Engineer: The surface our nanobody covers is a mostly helical face of a DinB-like domain-containing protein from Chloroflexota, plus an adjoining loop.

The target: MSRQEIVDTLRALPGEIEALVRDLDEEALRRRPAPDQWSIKEVCAHLRDSLEIDGERIRRMLEEDEPSISSYDQEALAREGNYQSVSMPLVLTALRAFSGGNAYVLEGLSEEQWQRGGRHEERGPISVGGYAEQQAEHVRAHLEQIRGLRPAPGR

The starting nanobody: EVQLVESGGGLVQPGGSLRLSCTTSTSLSRFYLLGWYRQAPGKQRELVASISRRGFTYYADSMKGRFTISRDNARNTVFLEMNNLTTEDTAVYYCNAISVGGSRGEEEYWGQGTQVTVSS

This is the structural model for those sequences.
């Protein structure tokens, strides 16, 4: 994935989420397809939190020499964050700030900055560019997940 | 009740600078996102800048390089430093805060606004 494709993916995310949820009521937003699977609301809240963490990690890779990047527990964040109770308008506000801010930072980086490294607890060595690509792939995967969670269209 | 009080607005000439302040009635650590919005007459309210609890900042495209958001946790205050102002920046500026969610979810708070007028 090119830098421009990564940037475009992050910039488009809030508008794509808004379009996917605008016509949904609270019941549709909160519906879990199975007890161990997230609702649309939970996926959106997860994206909000992951994008803030991604921005902080990229900043650390730009400012520190080979920082250590810890894994985080998504399920613990979801429980502590009460993801089924979030306000979708406020989640969208945060997504615009975090995803838009990440895109802005990435677009402005030099090639040297793009190649700066860190050490991921599970993946091992990773560059800013490699992390950014993973971020965009993660966003695309969750957008598809949300599309699959929407109620079937009426005829 | 959480209260946000803006100050620092006023009349300034084009090319001038202002610093807006927003003081909250509670610790800033209770908010995962703090920000400044503005609304010019006849226009929709628009984001100017935001700052997360982790210190990540975001600026609307038209504000890049001219505006700086910052926070002082000890004084429960968020700042917006505005430089190189133009008449296009004339608006009411509002402080916004989104609290960390509890069992009732997130809550959004707005200040009353402070007028910024850039004379032609």
């Amino acid at each position: 994935m090119s830098r421009q494709e990564i940037v475009d993916t992050l910039r488009a995310l809030p508008g794509e989420i808004e379009a996917l949820v605008r016509d949904l009521d609270e019941e549709a937003l909160r519906r879990r397809p199975a007890p161990d699977q997230w609702s649309i609301k939970e996926v959106c809240a997860h994206l909000r939190d992951s994008l803030e963490i991604d921005g902080e990690r990229i900043r650390r890779m730009l400012e520190e020499d080979e920082p250590s990047i810890s894994s985080y527990d998504q399920e613990a964040l979801a429980r502590e964050g009460n993801y089924q109770s979030v306000s979708m308008p406020l989640v969208l506000t945060a997504l615009r700030a975090f995803s838009g801010g990440n895109a802005y930072v990435l677009e402005g980086l030099s090639e040297e900055q793009w190649q700066r490294g860190g050490r991921h607890e599970e993946r091992g060595p990773i560059s800013v560019g490699g992390y950014a690509e993973q971020q965009a792939e993660h966003v695309r995967a969750h957008l598809e997940q949300i599309r699959g969670l929407r109620p079937a269209p009426g005829r | 009740e959480v209260q946000l009080v803006e100050s620092g607005g006023g009349l300034v000439q084009p090319g001038g600078s202002l610093r807006l302040s927003c003081t909250t009635s509670t610790s800033l650590s209770r908010f995962y996102l703090l920000g400044w919005y503005r609304q010019a007459p006849g226009k929709q309210r628009e984001l100017v800048a935001s700052i997360s609890r982790r210190g990540f900042t975001y600026y609307a495209d038209s504000m890049k390089g001219r505006f700086t958001i910052s926070r002082d946790n000890a004084r429960n205050t968020v700042f917006l430093e505005m430089n190189n102002l133009t008449t296009e920046d004339t608006a009411v500026y509002y402080c916004n805060a989104i609290s960390v969610g509890g069992s009732r979810g997130e809550e959004e708070y707005w200040g009353q606004g402070t007028q910024v007028t850039v004379s032609s």

What sits where?

Analyst: Numbering runs sequentially along each chain, not by an antibody scheme. The binder's CDR2 meets the target's acidic E52 and E56 and the helical patch from A97 to N102. CDR1 touches R48, A94, A97 and F98, while CDR3 reaches R48, L90 and the loop residues N82, V86 and S87. All structures and outcomes here are computed, with binding judged by a model's interface score rather than measured.

Engineer: Each round edits the template, the best design so far. What does L33V/S52Y do?

Analyst: It is far inferior by the score, with no reliable pose. In the template, CDR1's L33 rests on the target's A94, A97 and F98, and CDR2's S52 hydrogen-bonds to E52. Valine may fall short or tyrosine may crowd the site; the pair cannot tell us which.

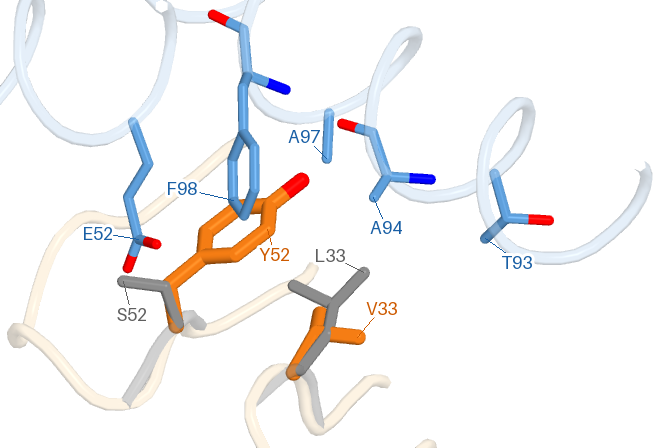
Binder L33V/S52Y near target E52, A94, A97 and F98, with old side chains gray, new ones orange and target residues blue. Here and below, any dashes link polar atoms that lie close in one sampled model; the discussion ignores those that don't recur across predictions.

Engineer: And E106R, in CDR3?

Analyst: Binding is predicted to weaken sharply, and no dependable complex emerges. The binder's E106 forms a salt bridge with the target's R48, packs against V86 and hydrogen-bonds to the S87 backbone. Arginine probably brings two positive charges together.

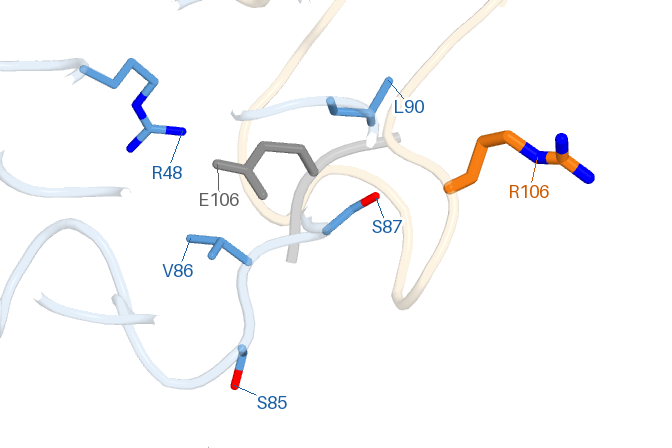
Binder E106R near target R48, V86 and S87.

Engineer: What about R54L/S103Y?

Analyst: That pair is far inferior by the score and cannot be placed with confidence. Leucine gives up the salt bridges from CDR2's R54 to the target's E52 and E56. Tyrosine adds bulk where CDR3's S103 only grazes N82 and S85. Either could be responsible.

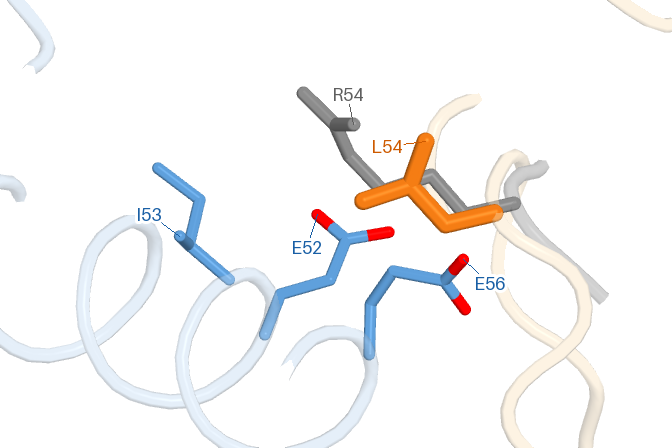
Binder R54L near target E52, I53 and E56.

Engineer: How does Y58N/I98M fare?

Analyst: It is predicted to weaken binding, and the pose changes. Originally CDR2's Y58 lies on the target's A97, G100 and G101, and CDR3's I98 on L90. Now N58 just brushes E133 and M98 meets R123. Those original contacts may help hold the orientation, but their effects are not separated.

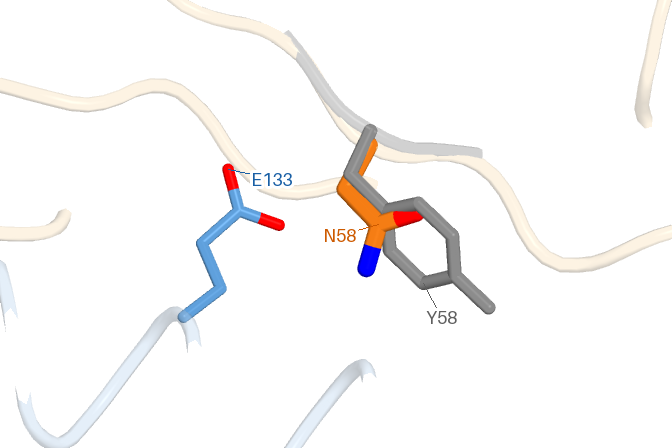
Binder Y58N near target E133.

Engineer: Next is G105K, in CDR3.

Analyst: By the score it is far inferior, leaving the pose uncertain. The binder's G105 hardly reaches the target's S85, so contacts explain little. The loop may need glycine's backbone freedom.

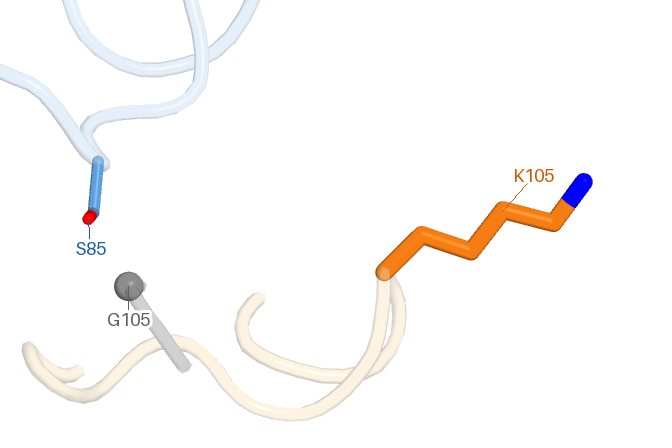
Binder G105K near target S85.

Engineer: What happens with R53P, in CDR2?

Analyst: Predicted binding falls steeply, with no trustworthy pose. The binder's R53 only skims the target's E52. Proline might distort the loop that presents its neighbours, S52 and R54.

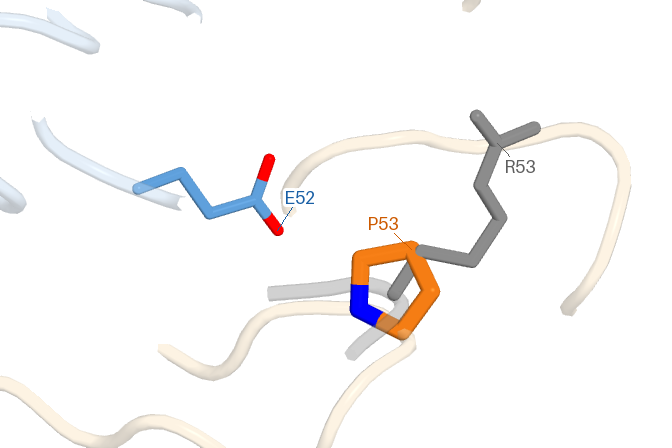
Binder R53P near target E52.

Engineer: And E108I, in CDR3?

Analyst: It is far inferior by the score, and the model settles on no clear arrangement. The binder's E108 packs against the target's L90. Isoleucine looks like a natural partner for leucine, so that contact does not explain the result.

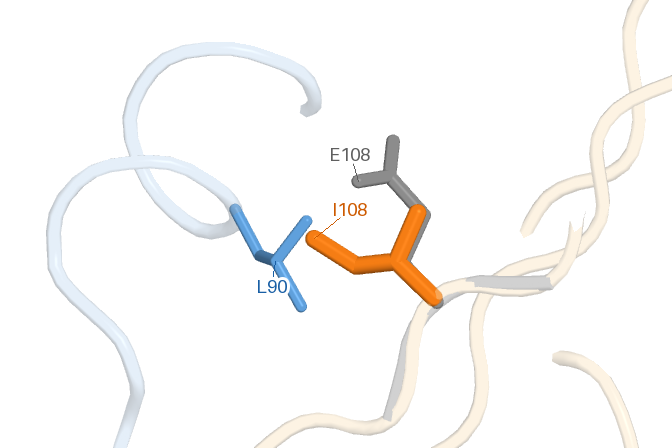
Binder E108I near target L90.

Engineer: What does Y58W give?

Analyst: A large predicted weakening of binding, without a credible pose. The binder's Y58 lies over the target's A97, G100 and G101, whose minimal side chains let a ring approach the helix closely. Tryptophan's double ring may not fit the same way.

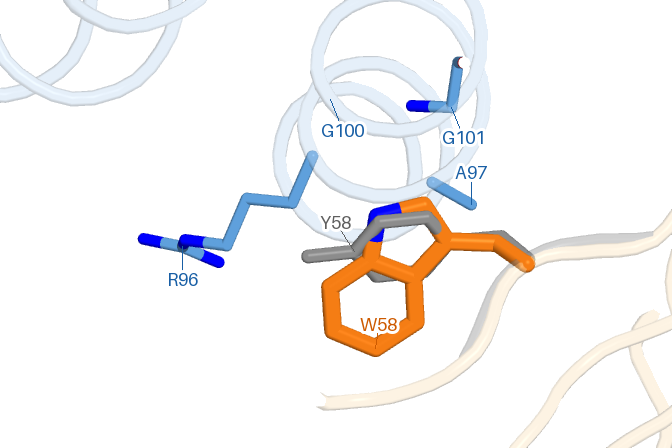
Binder Y58W near target A97, G100 and G101.

Engineer: How about E106D?

Analyst: It is far superior by the score and becomes the template. D106 keeps the salt bridge to the target's R48 and the packing on V86, but loses the S87 hydrogen bond. The binder's G101 gains a backbone hydrogen bond to N82. The shorter acid plausibly lets CDR3 settle better against the target loop.

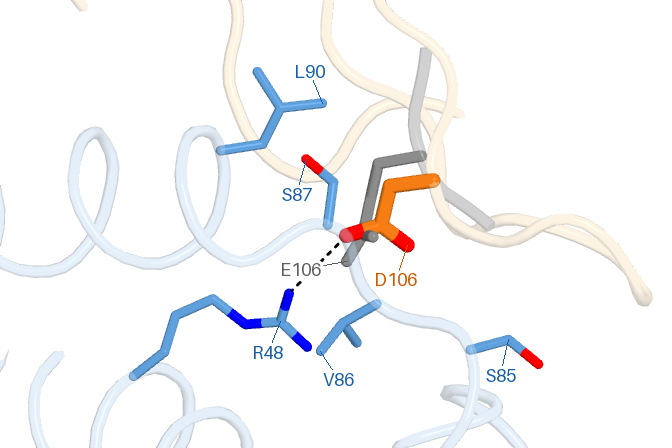
Binder E106D near target R48, V86 and S87.

Engineer: What does R54L do alone, on this template?

Analyst: It is predicted to weaken binding. Leucine packs against the target's E52 and E56, but arginine's salt bridges to both are gone, as are its backbone hydrogen bond to E52 and its contact with I53. This acidic patch seems to prefer a positive partner.

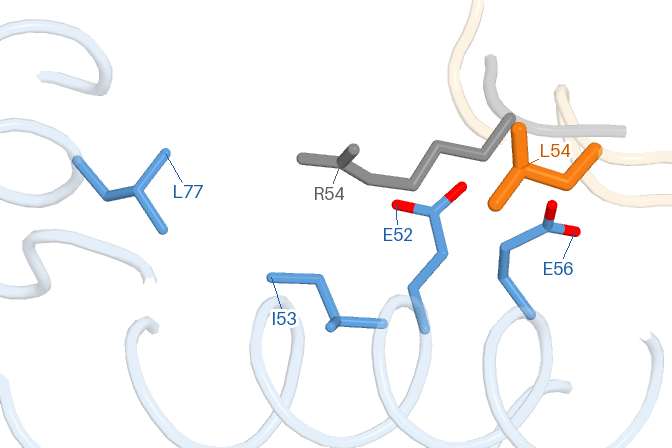
Binder R54L near target E52, I53 and E56.

Engineer: And R53Y?

Analyst: The score rates it far inferior, and no convincing pose remains. The binder's R53 has only a glancing contact with the target's E52. Both proline and tyrosine remove a positive charge near that acid, which may matter, though the contacts do not establish it.

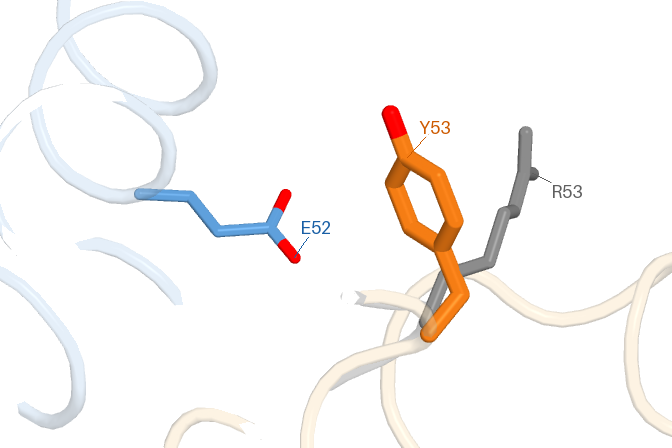
Binder R53Y near target E52.

Engineer: What comes of D106S?

Analyst: Binding is predicted to weaken greatly, and the placement becomes unreliable. Serine cannot reproduce the binder's salt bridge from D106 to the target's R48. Taken with the arginine and glutamate results, this suggests the position wants both a short side chain and a negative charge.

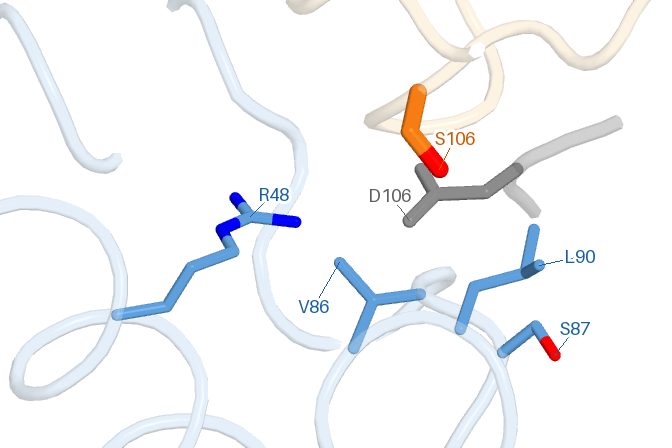
Binder D106S near target R48 and V86.

Engineer: Now G101P/G102T, both in CDR3.

Analyst: The pair is predicted to strengthen binding, and both carry forward. P101 keeps the backbone hydrogen bond to the target's N82 and adds packing on V86, while T102, like the glycine before it, scarcely touches N82 and S85. The binder's S103 gains a backbone hydrogen bond to N82. D106 bonds to the S87 backbone and packs on L90 but loses its R48 salt bridge, so that bridge appears dispensable here. R54 loses contact with I53. A stiffer CDR3 may help, though neither substitution can be credited alone.

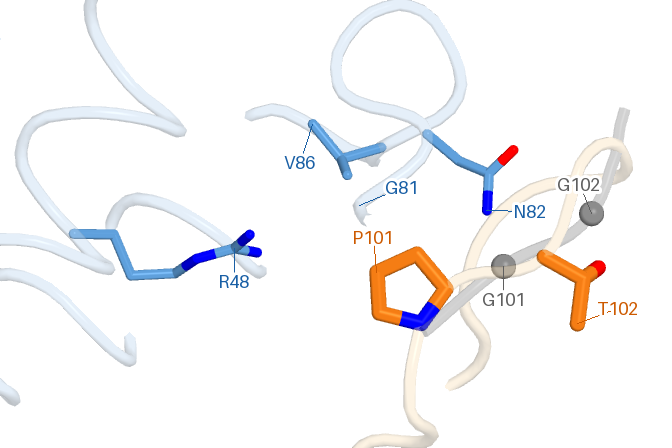
Binder G101P/G102T near target N82 and V86.

Engineer: What about S52G/Y58F?

Analyst: The score is essentially unchanged, so the template stays. F58 covers the target's A97, G100 and G101 as tyrosine does, suggesting the hydroxyl is optional. G52 loses serine's hydrogen bond to E52 and its packing, and R54 loses its backbone bond to E52. Possibly in compensation, the binder's R53 gains a salt bridge to E52, L33 packs on A97 and R54 on E56.

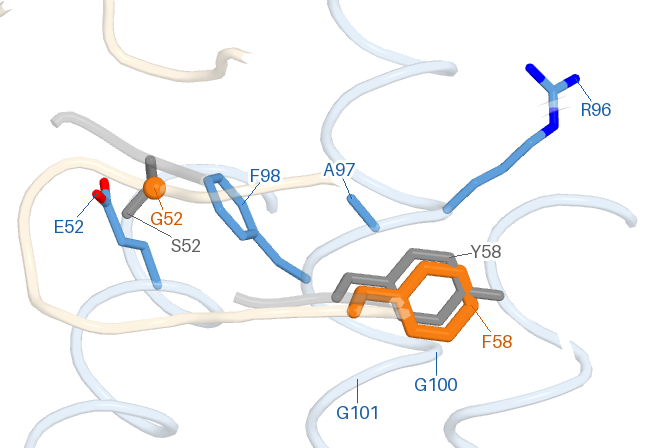
Binder S52G/Y58F near target E52, A97, G100 and G101.

Engineer: And S103R?

Analyst: Predicted binding stays about level, and the substitution is not kept. The binder's S103 makes backbone hydrogen bonds to the target's N82 and S85, whereas arginine only brushes them. Those bonds seem to add little on balance.

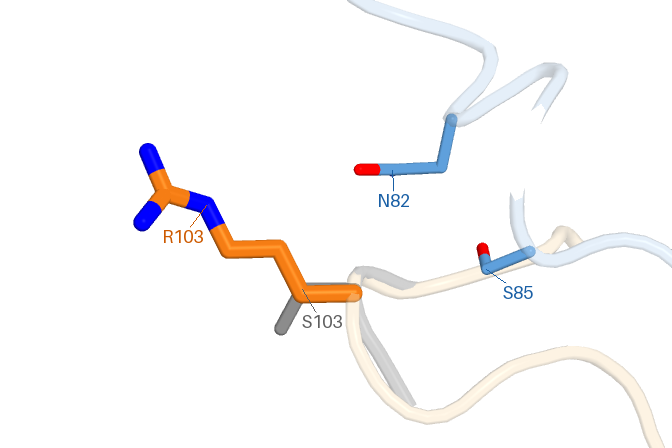
Binder S103R near target N82 and S85.

Engineer: How does S52K turn out?

Analyst: It is far inferior by the score, with no well-defined complex. Lysine could in principle pair with the target's E52, but the binder's S52 is tucked against both E52 and F98. With glycine tolerated and tyrosine not, each within a pair, limited room is the likeliest explanation.

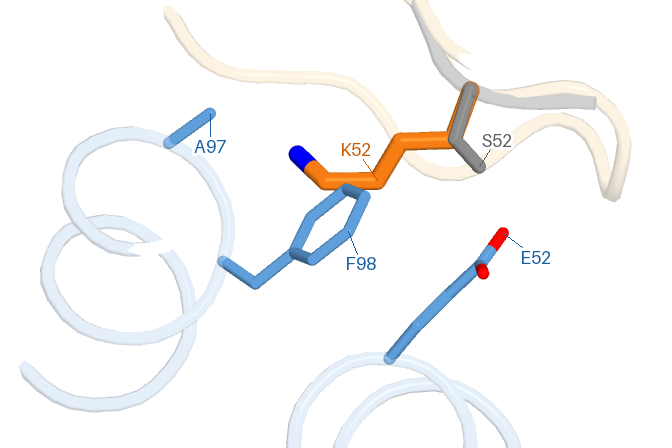
Binder S52K near target E52, A97 and F98.

Engineer: What does F56V do, in CDR2?

Analyst: It is predicted to strengthen binding and is carried forward. Phenylalanine touches the target's G55, F98, G101 and N102; valine keeps G55 and F98, drops the others and adds E52. The binder's L33 gains packing on A97, R54 regains I53, and R53 makes a backbone hydrogen bond to E52. The smaller side chain probably lets CDR2 seat more closely.

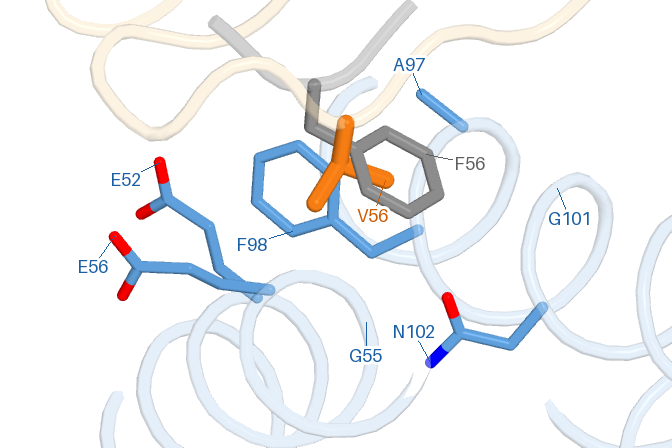
Binder F56V near target E52, G55, F98, G101 and N102.

Engineer: Which design is best overall?

Analyst: The one carrying F56V/G101P/G102T/E106D. It is far superior to the start by the score, and its predicted interface is confident.

Its sequence: EVQLVESGGGLVQPGGSLRLSCTTSTSLSRFYLLGWYRQAPGKQRELVASISRRGVTYYADSMKGRFTISRDNARNTVFLEMNNLTTEDTAVYYCNAISVPTSRGDEEYWGQGTQVTVSS

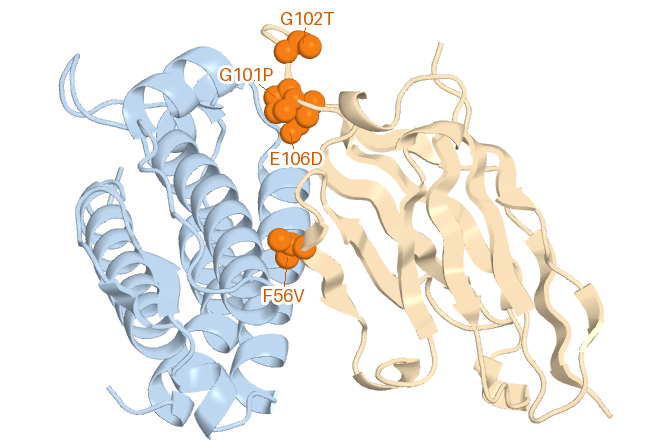
The whole final complex, with the target pale blue, the binder pale orange and the side chains changed from the start as orange spheres.

Engineer: So what does this target want from a binder?

Analyst: At the target's E52 and E56, the predictions favor a positive CDR2 with arginines at 53 and 54, a small residue at 52 and a compact hydrophobic one at 56. Over the target's A97, G100 and G101, they favor a single aromatic ring at binder position 58. The binder's L33 covers the target's A94, A97 and F98, and I98 covers L90 and T93, though neither is tested alone. Along the target's loop from N82 to S87, they favor a short acid at binder position 106 and the P101/T102 pair, with G105 and E108 retained.

They disfavor long or bulky side chains at binder position 52, proline or tyrosine at 53, leucine at 54, tryptophan at 58, lysine at 105, arginine or serine at 106 and isoleucine at 108. In these predictions, close fit and suitable charge serve this surface better than added bulk.